Reading a nanobody interface on an N-acetyltransferase domain, one change at a time

The target is an N-acetyltransferase domain-containing protein from Flavobacterium, and the sequence shown may be one domain of it. Enzymes of this family typically move an acetyl group from acetyl-CoA onto an amine.

Target sequence: MNVTPTIERVTIKDAAEISDLILNNASFYLRSHYSDAQWRVFKRYYSIETIQQKILKQQMFCAKLGNTIVGTIAIDHDYVVGFYTHVDYANKGIGSKLLRYIEKEAQEMGHSEIYLASSPVGVDFYLKFGWQIVEELAIEYLGVPFVETVMKKRLQSMD

The binder is a nanobody of 120 residues, a single antibody domain that reaches its target mostly through three loops, CDR1, CDR2 and CDR3. Numbering here simply counts along each chain as shown.

Starting nanobody: QVQLQESGGGLVQPGGSLRLSCAASGSLFRFARLGWYRQAPGKQREQVATITPSGSTDYADSVKGRFTISRDNAKNTVYLQMNSLKPEDTAVYYCNAIVNFAFIGELDSWGQGTQVTVSS

Structure prediction before any mutation:
């Protein structure tokens, strides 16, 4: 029997563990797709301090196995953000559980449609869960270019 | 980034109406959560109204029923219709656009502001 993670709202005290989880995930899966300049921008935006600010501004949740955070996801109005899983817990259904959880949270918030922006490596995962590609965008921050794919999912109304 | 420019502010009598407009540049407008915020002298900036890409709206309690936010993606413009204005609505009103990305999180853009004064 697989151990089922519990999902709960994060607090400020979780910020260091979450930052570490995100940076380790990105270092393992994403680093080779980014320049040194892009990577420095990424690390700045997922530092402990930045995560603390995100916890205050967004509805952020984590999946736990025992006392270990094994994944994160957040929603900021109708945007799904901050979706990462722990590298050592791959292929245990944590990502799908978190994504379905946040879709339900968004439906309960009254959203008819939700959005995210995906890195190139994440698009196929979201397609499998019924998200649709809207547009690929090239953006620039601090003189550093990034390419992300905007995706959306229509949520069913309660009947 | 999204560049934002407000217009439509001015002096109005209590009970009057104004319509604020915010013109945006760039292709990111239709993906942005748009909002109107206001700041009276000596006070912190506060949210007045927001509207998501899907059209969902949120209003401060103090303006519900009197103010309406709307967006026109074809014109890259967000509006704030303000009715039944009160002296306490006097403030500089700022347009805001937020676009969320997986890599860098949140890009937050602000206009220069437009003054709304409701005469006493």
């Amino acid at each position: 029997m697989n151990v089922t993670p519990t999902i709960e709202r994060v607090t400020i005290k979780d910020a260091a563990e979450i930052s570490d989880l995100i940076l380790n995930n990105a270092s393992f899966y994403l680093r080779s797709h980014y320049s040194d300049a892009q990577w420095r921008v990424f690390k700045r935006y997922y530092s402990i301090e930045t995560i603390q600010q995100k916890i205050l501004k967004q509805q952020m949740f984590c999946a736990k196995l025992g006392n270990t955070i094994v994944g994160t996801i957040a929603i900021d109005h109708d945007y799904v953000v901050g979706f990462y899983t722990h590298v050592d817990y791959a292929n245990k259904g944590i990502g799908s559980k978190l994504l379905r959880y946040i879709e339900k949270e968004a439906q309960e918030m009254g959203h008819s449609e939700i959005y995210l922006a995906s890195s190139p490596v994440g698009v196929d995962f979201y397609l499998k869960f019924g998200w649709q590609i809207v547009e690929e965008l090239a953006i620039e921050y601090l003189g550093v270019p990034f390419v992300e794919t905007v995706m959306k999912k229509r949520l069913q109304s309660m009947d | 980034q999204v560049q934002l420019q407000e217009s439509g502010g001015g002096l109005v009598q209590p009970g009057g109406s104004l319509r604020l407009s915010c013109a945006a540049s760039g292709s990111l407008f239709r993906f942005a959560r748009l909002g109107w915020y206001r700041q009276a002298p000596g006070k912190q900036r506060e949210q007045v109204a927001t509207i998501t890409p899907s059209g969902s709206t949120d209003y401060a309690d103090s303006v519900k029923g009197r103010f309406t936010i709307s967006r026109d993606n074809a014109k890259n413009t967000v509006y704030l219709q303000m009715n039944s204005l009160k002296p306490e609505d006097t403030a500089v009103y700022y347009c805001n656009a937020i676009v969320n990305f997986a890599f860098i999180g949140e890009l937050d853009s602000w206009g220069q502001g437009t003054q709304v004064t409701v005469s006493s």

The structures, and every effect on binding described here, come from a structure prediction model and not from a laboratory test. Whether any of these designs really binds is unknown.

The modelled site mixes greasy and acidic surface. The target's strands offer L137, I139, V150 and F146 beside the acids D76, E135 and E148, while D78 sits in a nearby loop and helices add F42, Y46 and the basic K57. In the starting design, CDR1 places R30 near the target's E135, R33 near D76, and F31 over V134, L137 and V150. CDR2 meets D78 and Y115 through T52, P53 and S54. CDR3 lays N100, F101, A102, F103 and I104 along the strands and the helix edge, and its E106 pairs with K57, though it also sits close to the like-charged D76.

Each step below tests one change on the current lead, the best-ranked design so far.

What happens at position 103, in the middle of CDR3, when the first step makes F103->Y, adding a hydroxyl to the aromatic ring?

Result: the change is predicted to be harmless, ranking level with the starting design, which stays the current lead. The binder's F103 packs on the target's Y34, Q38, F42 and F146, and its backbone hydrogen-bonds to E148. Y103 keeps F42 but otherwise moves to S118, S119 and E148, and its side chain hydrogen-bonds to the backbone of V147. The new polar contact may simply offset the packing that is lost.

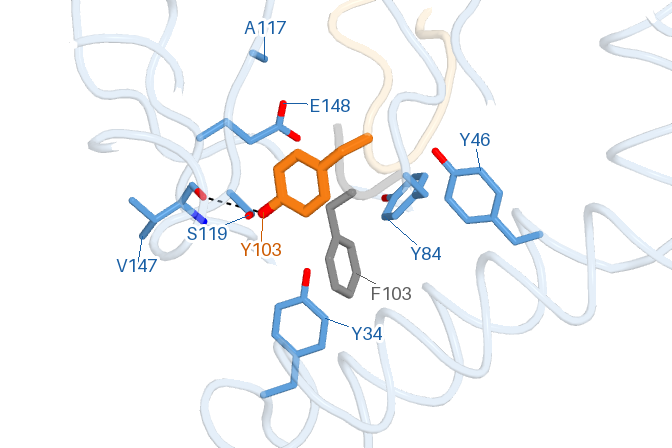
Close-up of F103->Y, old side chain gray and new one orange, with target residues including Y34, Y46, S119, V147 and E148 in blue. Throughout, dashed lines are the polar contacts of just the one model drawn; the description keeps to bonds found in a majority of the models.

Does CDR1 need an aromatic ring at position 31, or will a branched aliphatic side chain do? This step makes F31->I.

Result: I31 falls behind in the prediction, and the current lead is unchanged. In that lead, the binder's F31 packs on the target's V134, E135, L137 and V150, and its backbone hydrogen-bonds to Y79. With isoleucine, the model gives no placement reliable enough to read, so the contacts cannot say what went wrong. Loss of the flat aromatic surface is one possible reason.

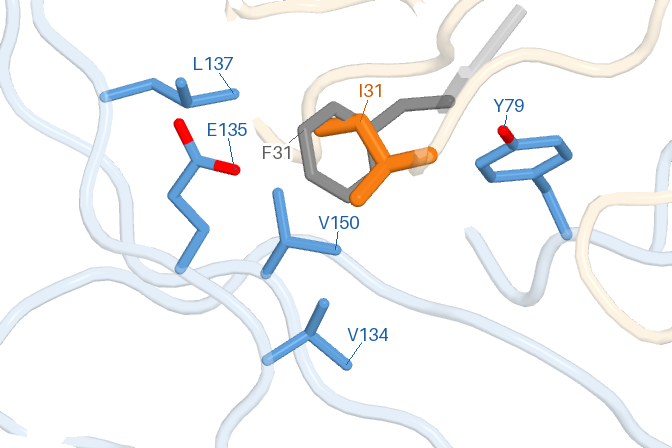
Close-up of F31->I, with target residues Y79, V134, E135, L137 and V150.

How does a smaller, partly polar residue fare at position 104 of CDR3? The change is I104->T.

Result: it comes out ahead in the prediction, and the design with T104 becomes the current lead. The binder's I104 packs on the target's I139, Y141 and F146. T104 gives up I139, keeps the other two, and hydrogen-bonds to E148 through both its side chain and its backbone. Neighbouring CDR3 contacts shift as well, so the gain may not be local, but a hydroxyl beside an acid is a plausible contributor.

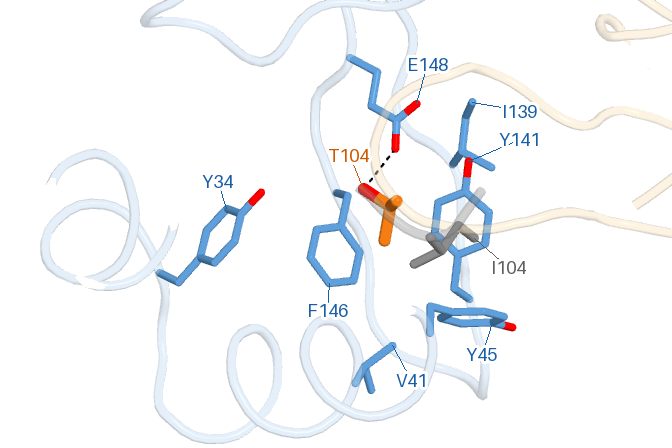
Close-up of I104->T, with target residues including V41, I139, Y141, F146 and E148.

What if the proline in CDR2 is swapped for a residue with an ordinary backbone? This step tries P53->V.

Result: V53 ranks higher in the prediction and is carried forward in the new current lead. Both side chains pack on the target's Y79 and Y115, so the greasy contact is kept. What valine adds is a backbone hydrogen bond to D78. Proline has no backbone N-H, which leaves it less able to hydrogen-bond, and that probably matters here.

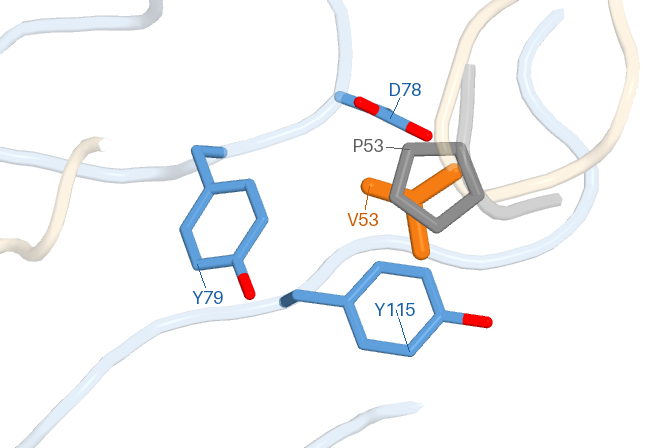
Close-up of P53->V, with target residues D78, Y79 and Y115.

Is any positive charge good enough at position 33 in CDR1? The change is R33->K.

Result: lysine is expected to hurt, so R33 stays in the current lead. The binder's R33 forms a salt bridge with the target's D76, and it both hydrogen-bonds to and packs on H77. K33 keeps the H77 contacts but shows no salt bridge with D76. The lost ion pair is the likely reason, even though lysine carries the same charge.

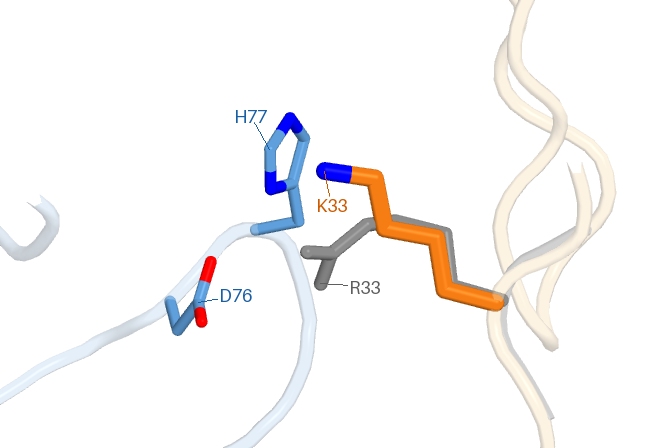
Close-up of R33->K, with target residues D76 and H77.

Back at position 103, what does an aliphatic side chain do in place of the ring? This step makes F103->L.

Result: no real difference is predicted, and the current lead keeps F103. In this lead, the binder's F103 packs on the target's L30, F42, Y84 and S119, with backbone hydrogen bonds to Y46 and Y84. L103 holds only S119 from that packing, adds E148, and keeps the backbone bond to Y46. Trading one large greasy side chain for another seems to matter little here.

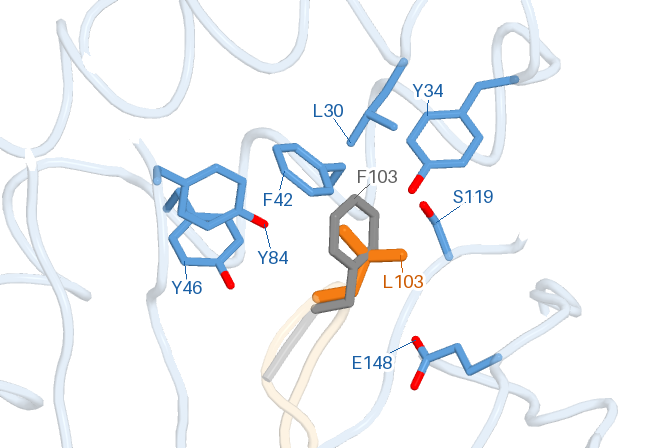
Close-up of F103->L, with target residues including L30, F42, Y46, Y84, S119 and E148.

Near the start of the CDR3 contact region, can a larger polar ring replace a small amide? The change is N100->H.

Result: H100 is predicted to be helpful, and it joins the current lead. The binder's N100 hydrogen-bonds to the target's D76 and packs on Y79. H100 keeps both contacts and also packs on D76 and V81. A side chain that is polar and aromatic at once suits this mix of acid and greasy surface, which may account for the gain.

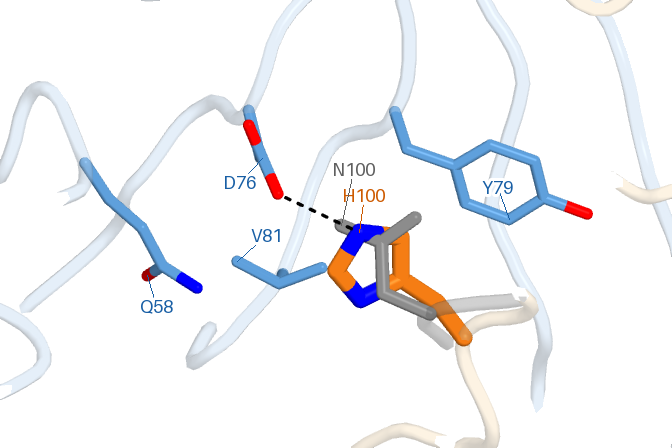
Close-up of N100->H, with target residues Q58, D76, Y79 and V81.

What if position 33 keeps its size but gives up its charge? This step tests R33->Y.

Result: the design drops behind in the prediction, and R33 remains in the current lead. Like lysine before it, the binder's Y33 still hydrogen-bonds to and packs on the target's H77, but has no salt bridge with D76. Tyrosine is uncharged at ordinary pH, so it cannot replace that ion pair, which is the likeliest reason for the result.

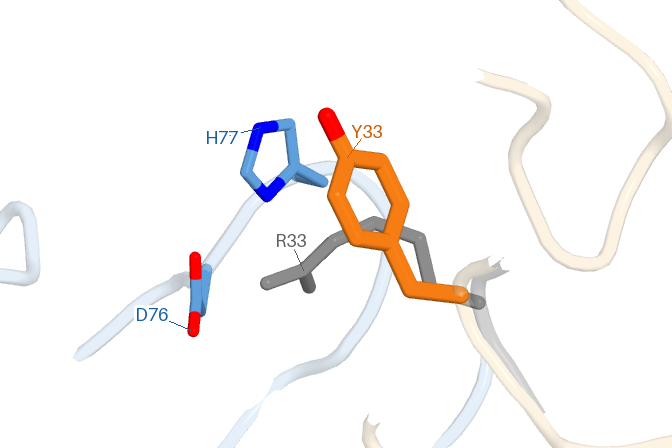
Close-up of R33->Y, with target residues D76 and H77.

Does the histidine at position 100 need its polarity, or only its bulk? The change is H100->L.

Result: leucine ranks lower in the prediction, and H100 stays. The binder's H100 hydrogen-bonds to the target's D76 and packs on D76, Y79 and V81. L100 still packs on D76 and Y79 but loses both V81 and the hydrogen bond. Some greasy contacts appear elsewhere, from L28, F101 and L107, without rescuing the design. A purely greasy side chain beside an acid is probably a poor match.

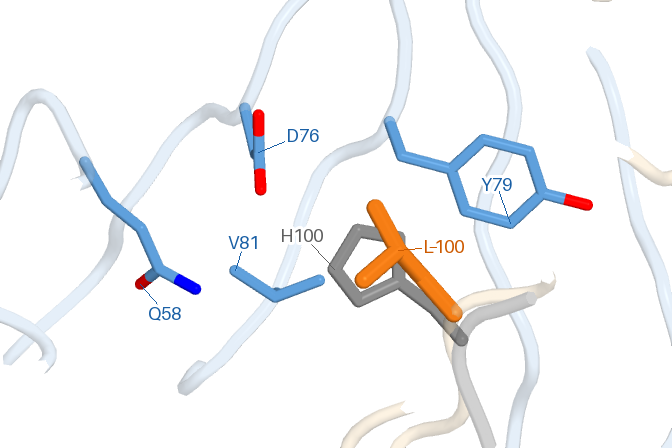
Close-up of H100->L, with target residues Q58, D76, Y79 and V81.

Among so many acids, would an extra positive charge in CDR2 pay off? This step makes S54->K.

Result: the change is predicted to be harmful, and S54 is retained in the current lead. The binder's S54 hydrogen-bonds to the target's D78 through both side chain and backbone. K54 loses both bonds and instead forms a salt bridge with E113, while V53 next door loses its packing on Y79. The new ion pair apparently does not repay what is given up around D78.

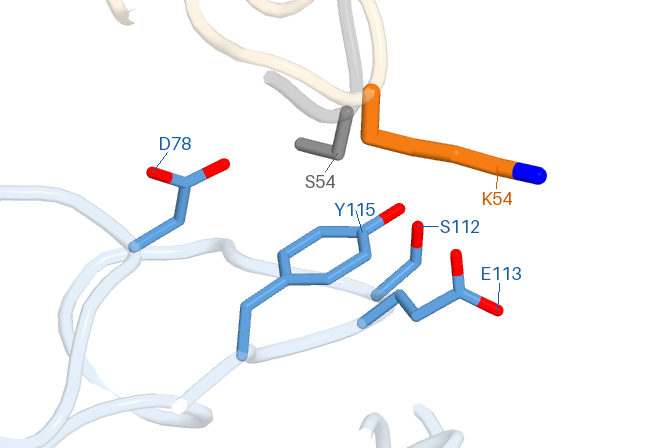
Close-up of S54->K, with target residues D78, S112, E113 and Y115.

What does position 103 do with a small polar side chain instead of a large ring? The change is F103->S.

Result: S103 comes out ahead in the prediction and enters the current lead. In the previous lead, the binder's F103 packs on the target's Y34 and S119. S103 packs on Y34 and F146, its side chain hydrogen-bonds to Y34 and E148, and its backbone also bonds to E148. Small size, polarity or both could be behind the gain, and this step alone cannot separate them.

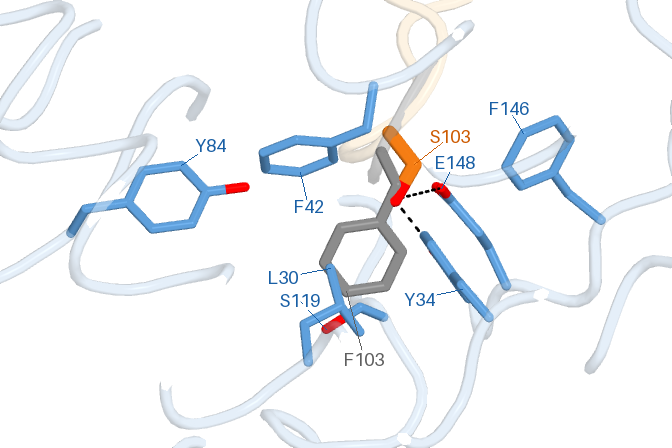
Close-up of F103->S, with target residues including Y34, F42, S119, F146 and E148.

Is it the hydroxyl of S103 that counts? This step removes it with S103->A.

Result: the two designs are predicted to be about equal, so S103 stays. The binder's A103 loses the side-chain hydrogen bonds to the target's Y34 and E148 and the packing on Y34, but keeps F146 and the backbone bond to E148. Since the hydroxyl seems dispensable, small size looks like the better explanation for what serine brought.

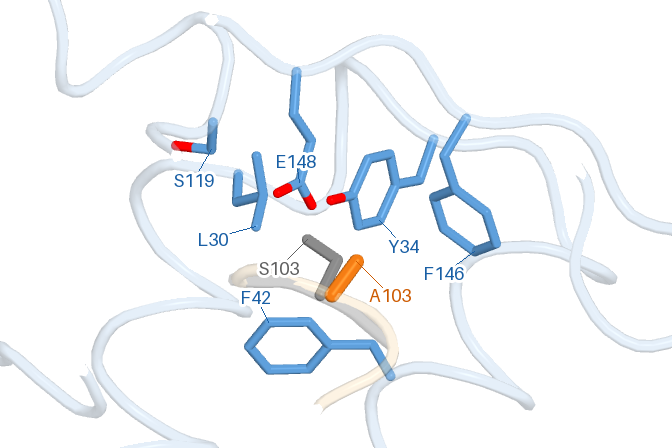
Close-up of S103->A, with target residues including Y34, S119, F146 and E148.

Can the ring at position 101, also in CDR3, take on a hydroxyl? The change is F101->Y.

Result: tyrosine is expected to hurt, and the current lead keeps F101. Both the binder's F101 and its replacement pack on the target's I139 and E148, and no other contact is seen to change. The contacts therefore do not explain the lower ranking.

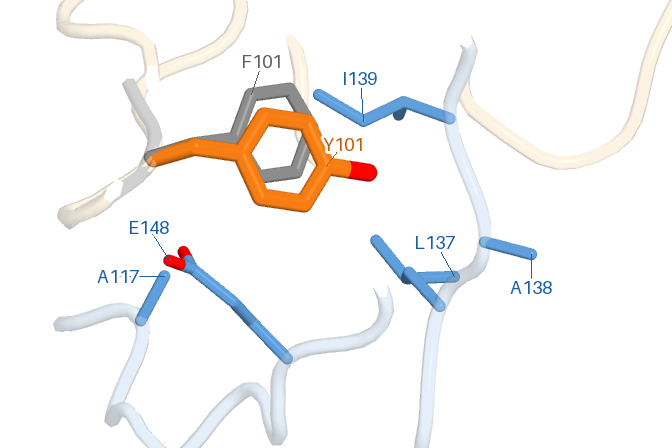
Close-up of F101->Y, with target residues A117, L137, A138, I139 and E148.

Lysine has already been tried at position 33, so how does it do at position 30, also in CDR1? This step makes R30->K.

Result: the swap is predicted to be neutral, and the current lead stands with R30. The binder's arginine and lysine each form a salt bridge with the target's E135. Here the positive charge itself seems to be what matters, because either residue makes the ion pair.

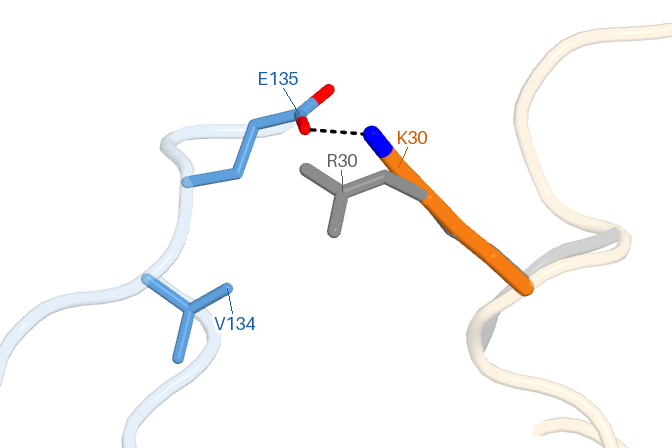
Close-up of R30->K, with target residues V134 and E135.

Does F31->I behave differently now that the surrounding loops have changed? This step repeats it on the current lead.

Result: isoleucine again ranks lower in the prediction, and F31 is kept. This time the contacts can be read. The binder's I31 still packs on the target's L137 and V150 but loses V134, E135 and the backbone hydrogen bond to Y79. The smaller, non-aromatic side chain probably covers less of this patch.

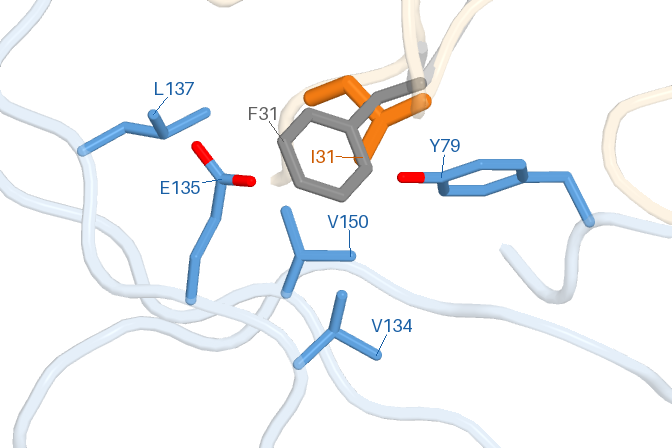
Close-up of F31->I on the later lead, with target residues Y79, V134, E135, L137 and V150.

That was the last step. The best design overall is the current lead, which carries P53->V, N100->H, F103->S and I104->T, and is predicted to rank far better than the starting nanobody.

Final nanobody: QVQLQESGGGLVQPGGSLRLSCAASGSLFRFARLGWYRQAPGKQREQVATITVSGSTDYADSVKGRFTISRDNAKNTVYLQMNSLKPEDTAVYYCNAIVHFASTGELDSWGQGTQVTVSS

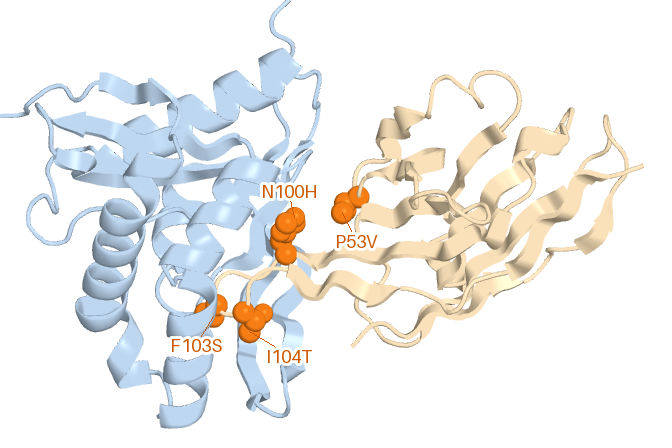
The whole final complex, target pale blue and binder pale orange, with the side chains that differ from the start as orange spheres.

What does this target want from a binder? In CDR1, the predictions favor an arginine at 33 to pair with the target's D76, since lysine and tyrosine both lose that salt bridge and rank lower. At 30, either arginine or lysine serves to meet E135. At 31, phenylalanine is favored over isoleucine for the patch around V134, L137 and V150.

In CDR2, they favor valine over proline at 53, next to Y79 and Y115, and a small hydrogen-bonding serine at 54 beside D78. A long lysine there is best avoided, even with E113 within reach.

In CDR3, position 100 calls for a side chain that can both hydrogen-bond to D76 and pack on its neighbours: histidine outranks asparagine, and leucine falls behind histidine. Phenylalanine is preferred to tyrosine at 101, for reasons the contacts do not show. At 103, small residues look best, with serine and alanine level, while phenylalanine, tyrosine and leucine offer no advantage over one another. Threonine is favored over isoleucine at 104, but its hydrogen bonds to E148 do not appear in the final model, so the reason remains uncertain.

The broader lesson is to match each acid with a partner that actually reaches it, keep aromatic rings where the strands are greasy, and not assume that more bulk or more charge will help.